User: The target, a PadR family DNA-binding transcriptional regulator from Anaerosporobacter, or possibly one domain of it, is: MSLKHGLLGLLNYNSMTGYDLSKFFSDSLSFFWTATTSQVYRELTTMERDGWVTSEVEVQFSKPNKKIYSITKVGKQELQDWLTNPNIEQDNPSERNPMLMKVFFGAEVSKEIMMDYMAKTKEYYEGKLKELHQAKEIIAYNDVESSKDKILYWRLCESYGEYCCKAILEWIEEAVHSIKEES

The starting design, a 91-residue minibinder, is: PKEEFLSAYEEVKEILKELKEGEEDEELLKKLYKAIHNLMKAFVKVKKEDPEMAKKFRKKLDEIMEMIREVIAVHPSYPPLGLFSFPLHLL

Folding the sequences together gives this model.
Amino acid sequence: MSLKHGLLGLLNYNSMTGYDLSKFFSDSLSFFWTATTSQVYRELTTMERDGWVTSEVEVQFSKPNKKIYSITKVGKQELQDWLTNPNIEQDNPSERNPMLMKVFFGAEVSKEIMMDYMAKTKEYYEGKLKELHQAKEIIAYNDVESSKDKILYWRLCESYGEYCCKAILEWIEEAVHSIKEES
Amino acid sequence: PKEEFLSAYEEVKEILKELKEGEEDEELLKKLYKAIHNLMKAFVKVKKEDPEMAKKFRKKLDEIMEMIREVIAVHPSYPPLGLFSFPLHLL
């Protein structure tokens, strides 16, 4: 699935330890892809078995040895095949949306309950939008030679999150207005 | 470029220590962003001029990335500073 290709993409940039890969998902990619540390290591084991990556032990002074993963030619081809495959339906799966399900059955609760839910949902997305604006600023400070050609795509992912949050916040404002008028 | 890198490295360390021990400060965060940017630019210059020195300085970049992780752990409400770890690793 896509976790393997995310790991291949990171390793295509540079060889890394399993610790580094796990931290990149938790610290840097969590906006659009979640993975646990155990999922990352499990996938790396499979990818090494399949010949997509190799690993080497690096001996460290005064520290436990660390395992460094590197992408192979087979792994690079797999990444390239995946990136060039217009697999639109699989890339955009239908997902359940509990928030929309609650809204759909909103007539089963009081207007006050739905208004409170909308207010809390608004606070949630306002917080997300603030976080995205902070990410945008941080990404701007990453304009150096080694990352210059990658920044466009990092900003496109951040921008997608902004558009989504703004659209939801705009929808909430209209929903609140509609709920209030229905007396 | 060597002295430029070491100066930026010390500045980033001091700012991260202050952020870890204190409260969120927008001006201090902006100073951090600029200091990390300067650190990255200085490392690129060192790598071009003295690749063996750059290998030695890599350990210092690793220290900065770990300090960032420590700040994140103590202050999860701070901006997503982890986004710096990725470009620092690419150097």

Where do they meet?

Advisor: Binder helix 2 lies along the target's E137, I138 and Y141. Helix 4 runs from around the target's F31 and A135 to an aromatic patch of Y13, F24 and W154, while helix 3 reaches its K23. All structures and binding effects here are computed, not measured.

User: What does the binder swap P80W do?

Advisor: It is predicted to weaken binding greatly. P80 nestles among the target's F31, E131, Q134, A135 and I138. The variant cannot be placed reliably, but tryptophan is probably too bulky there.

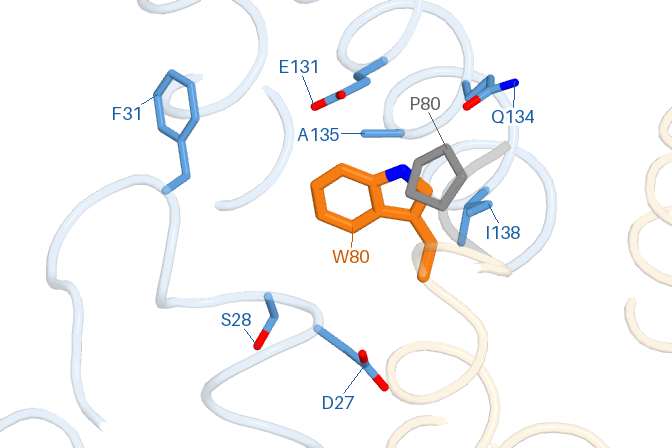
P80W near the target's F31, Q134 and I138, with the old side chain gray, the new one orange and target residues blue. The close-ups each come from a single predicted structure, whose polar contacts are dashed; the description keeps to bonds found in a majority of the models.

User: And Y33I with F86L?

Advisor: A large predicted loss. Y33 rests on the target's E137, I138 and Y141, and F86 on its L10, Y13, F24 and W154. With both rings gone the pose is uncertain, and either swap could be responsible.

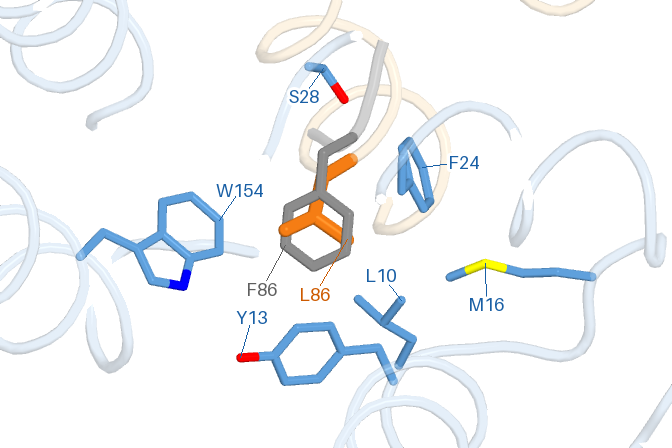
F86L beside the target's L10, Y13, F24 and W154.

User: What about K30Y and K34R?

Advisor: Predicted affinity is lower. K30 forms a salt bridge with the target's E137, and K34 leans on its Y141. Tyrosine cannot keep that charge pair, which may matter, though no dependable pose separates the two effects.

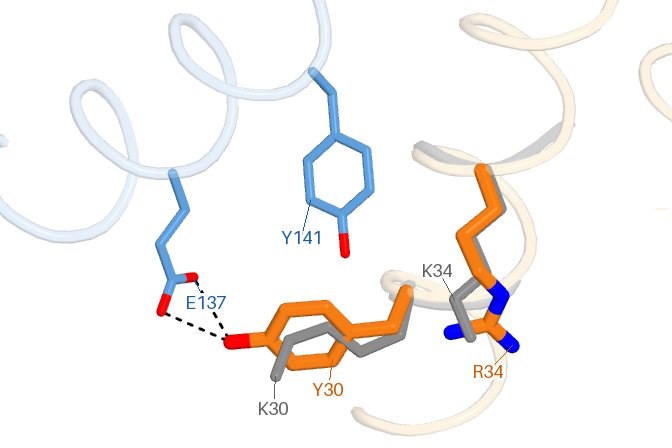
K30Y and K34R with the target's E137 and Y141.

User: How do F84T and P87S fare?

Advisor: The modelled interface deteriorates. F84 covers the target's I138, Y141 and N142, and P87 touches N142. Small polar replacements plausibly bury less surface, but their placement is unclear.

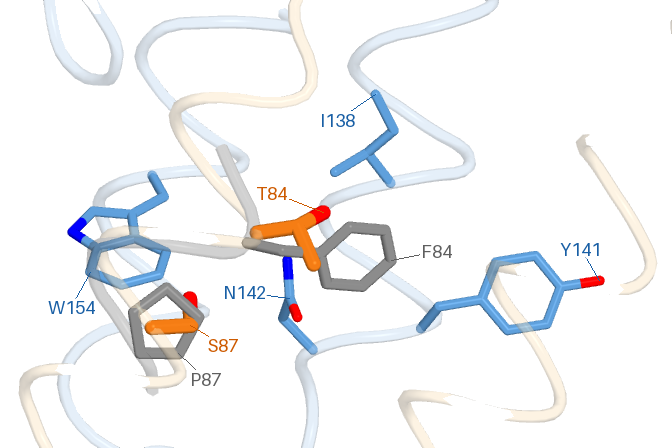
F84T and P87S near the target's I138, Y141 and N142.

User: Then E24F with R69F?

Advisor: Predicted binding is essentially unchanged. Binder position 24 makes no lasting contact either way, and F69 lies against the target's K23 as arginine does. Elsewhere, F86 gains the target's L29 and L90 its S147, while K34 loses Y141. The start remains the working design.

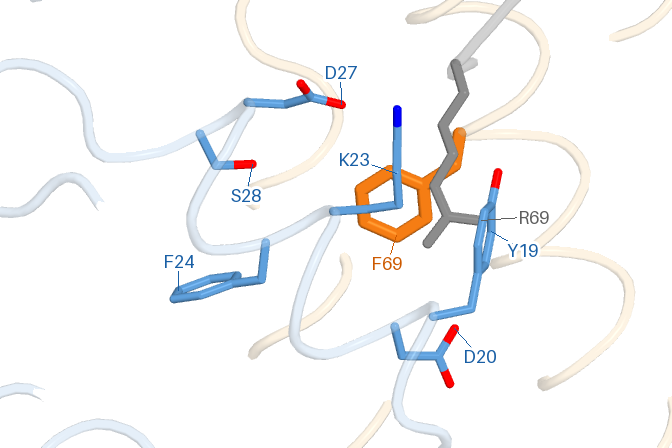
R69F near the target's Y19, K23 and F24.

User: And R69I alone?

Advisor: It comes out far behind in the prediction, with no trustworthy pose. Arginine and phenylalanine both reach the target's K23, so perhaps short, branched isoleucine lacks the length or flat face to do so.

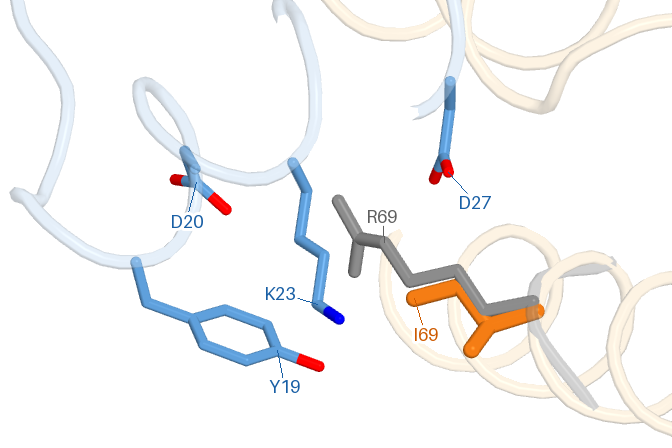
R69I laid onto the earlier design's pose, near the target's D20 and K23.

User: What happens with H37Y and L91D?

Advisor: Predicted affinity falls sharply. H37 sits against the target's Y141 and hydrogen-bonds to its backbone, whereas L91 only grazes its S146. Longer tyrosine may spoil that bond, but the pose is unresolved and the added charge could also contribute.

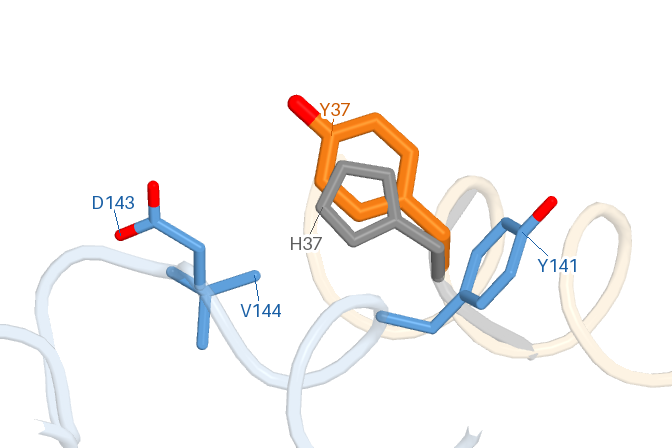
H37Y laid onto the earlier design's pose, by the target's Y141, D143 and V144.

User: M40V and F84M?

Advisor: This step is a predicted loss. M40 touches the target's N142 and V144. Valine has less reach, and methionine lacks F84's flat face against the target's I138 and Y141. Either might matter, as the variant has no clear placement.

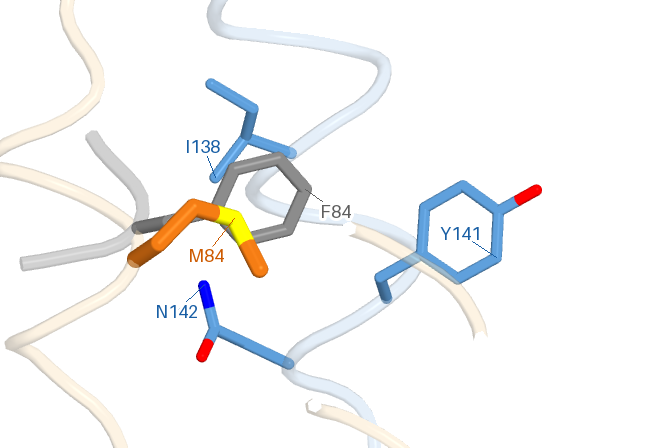
F84M against the target's I138, Y141 and N142.

User: What does G82R do?

Advisor: It is predicted to weaken binding. Glycine's backbone hydrogen bond to the target's S28 gives way to a salt bridge with its D27, and R69 loses the target's K23. The charge pair apparently does not repay the close approach that glycine allows.

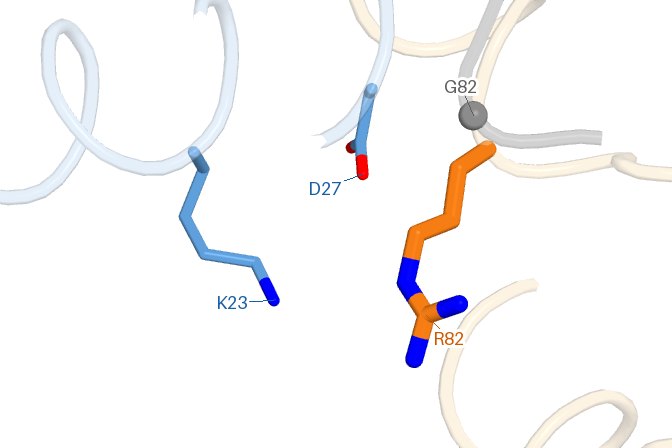
G82R with the target's K23 and D27.

User: How about V44L with F84I?

Advisor: The pair comes out behind in the prediction, and its pose is doubtful. V44 only brushes the target's E145. Every step replacing F84 has lost ground, suggesting that its ring suits the target's I138 and Y141, although each included another swap.

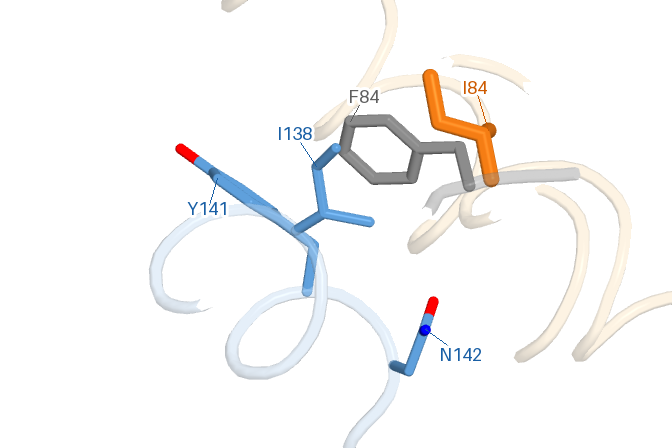
F84I beside the target's I138, Y141 and N142.

User: And L90I?

Advisor: The modelled interface improves, and this becomes the working design. Isoleucine touches the same target residues as leucine: Y13, K150 and W154. The contacts do not explain the gain, though its branching may fit them better.

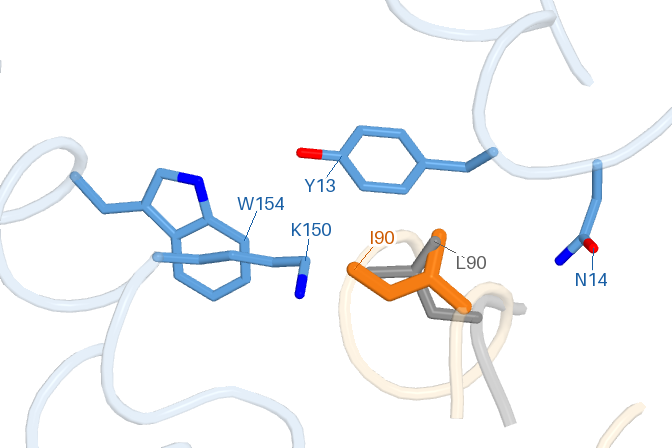
L90I among the target's Y13, K150 and W154.

User: What of F86V with L91F?

Advisor: Predicted affinity is much lower, with no reliable pose. L91 merely skims the target's V144 and S146, while F86 fills its aromatic patch. As with leucine earlier, shrinking F86 is the likelier cause, though neither step isolates it.

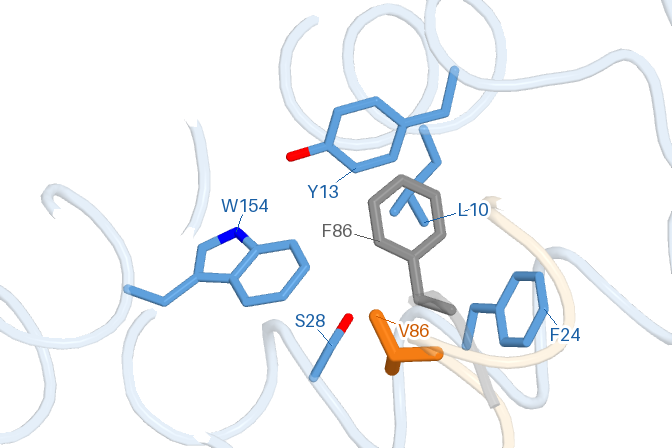
F86V facing the target's L10, Y13, F24 and W154.

User: And P80G?

Advisor: The predicted loss is large, and the placement uncertain. Glycine offers no side chain to the target's E131, Q134, A135 and I138, and loosens the backbone. Given the tryptophan result, the spot seems to suit proline's compact, rigid ring.

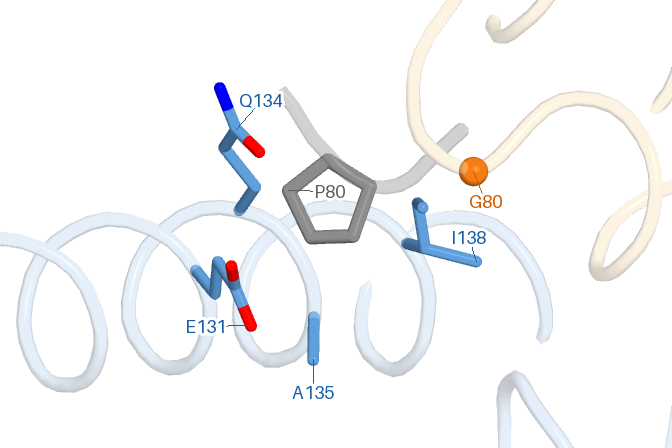
P80G near the target's E131, Q134, A135 and I138.

User: How do L83Y and P87N compare?

Advisor: They come out about level in the prediction, so neither is kept. Y83 hydrogen-bonds to the backbone of the target's S28 and trades its F31 and A135 for I139 and W154. N87 adds hydrogen bonds to the target's N142, while S85 loses its F24. Gains and losses may cancel.

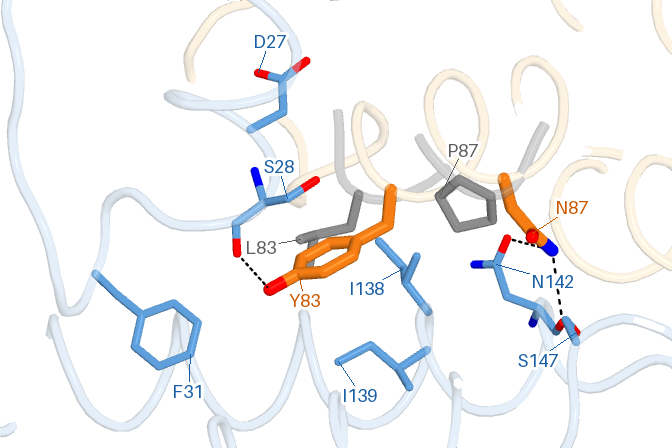
L83Y and P87N near the target's S28, I139 and N142.

User: What about Y33N and K34M?

Advisor: The modelled interface deteriorates badly, leaving no credible pose. K34 hardly meets the target's Y141 in the working design, so suspicion falls on losing Y33's broad cover of the target's E137, I138 and Y141. That remains an inference.

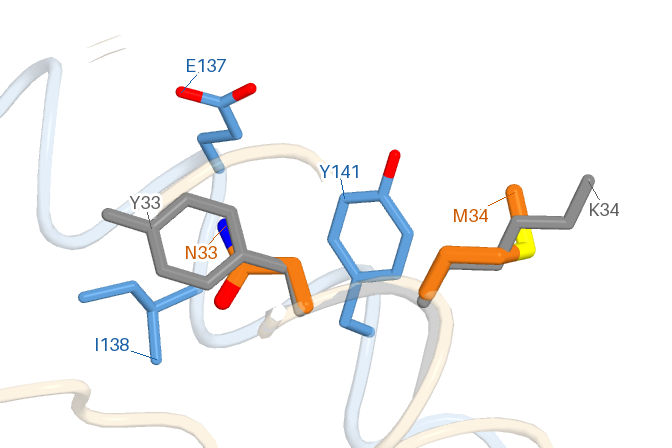
Y33N and K34M laid onto the earlier design's pose, by the target's E137, I138 and Y141.

User: And M40Q with P87N?

Advisor: A predicted gain, and both join the working design. Q40 keeps methionine's contact with the target's V144 and hydrogen-bonds to its N142 and Y141 backbone. N87 bonds to the backbone of the target's N142, as does L83, which also gains I138; S85 loses the target's F24. Amides seem suited to these polar groups, but neither swap is tested alone.

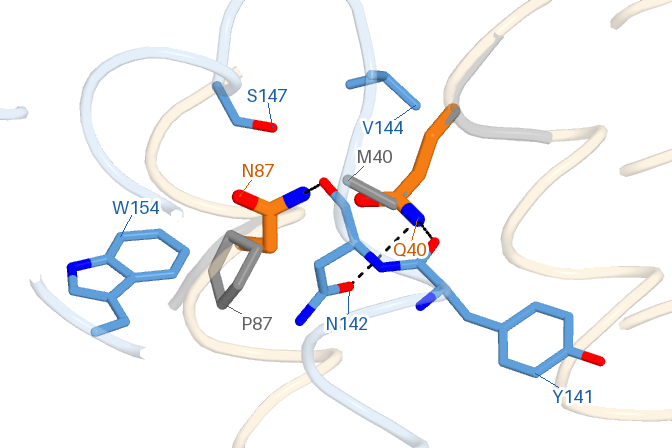
M40Q and P87N around the target's Y141, N142 and V144.

User: What do R69Y and P79R do?

Advisor: They are predicted to strengthen binding, and both are carried forward. R69, by now paired with the target's D20, becomes a tyrosine resting on its K23. R79 trades proline's contact with the target's Q134 for its D27 and a salt bridge with E131. Binder E66 gains a hydrogen bond to the target's Y19, while Q40 loses V144 and P80 loses I138. Positive charge plausibly suits that acidic pair, but the credit cannot be divided.

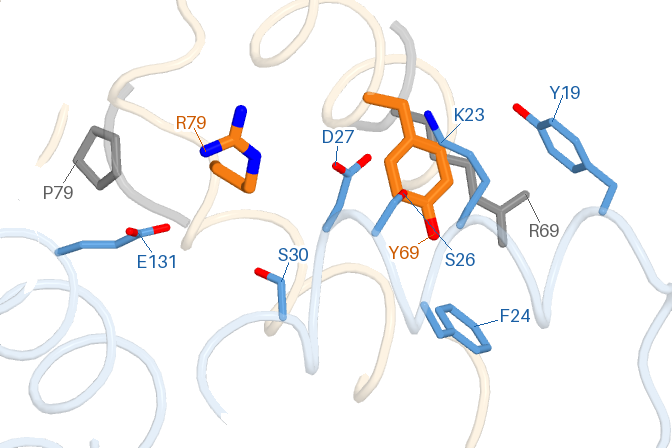
R69Y and P79R with the target's K23, D27 and E131.

User: Which design is best overall?

Advisor: The one carrying M40Q, R69Y, P79R, P87N and L90I, which is far ahead of the start in the prediction and has a confidently modelled interface: PKEEFLSAYEEVKEILKELKEGEEDEELLKKLYKAIHNLQKAFVKVKKEDPEMAKKFRKKLDEIMEMIYEVIAVHPSYRPLGLFSFNLHIL

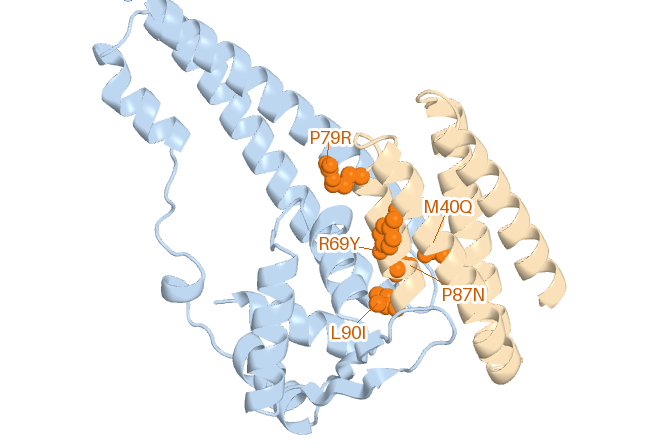
The final complex, with the target pale blue, the binder pale orange and side chains that differ from the start as orange spheres.

User: So what does this target want from a binder?

Advisor: The predictions favor aromatic rings at binder positions 33 and 84, over the target's I138 and Y141, and at 86, against its Y13, F24 and W154, with isoleucine alongside at 90. They favor compact proline at 80 and glycine at 82.

Around that core, they favor hydrogen bonds to the target's Y141 and N142 backbone from H37, Q40 and N87, and positive charges at binder positions 30 and 79 facing the target's E137 and E131. Position 69 seems to need a long or aromatic side chain beside the target's K23. Much of this rests on paired swaps; the single swaps are firmer, and favor avoiding tryptophan or glycine at 80, arginine at 82 and isoleucine at 69.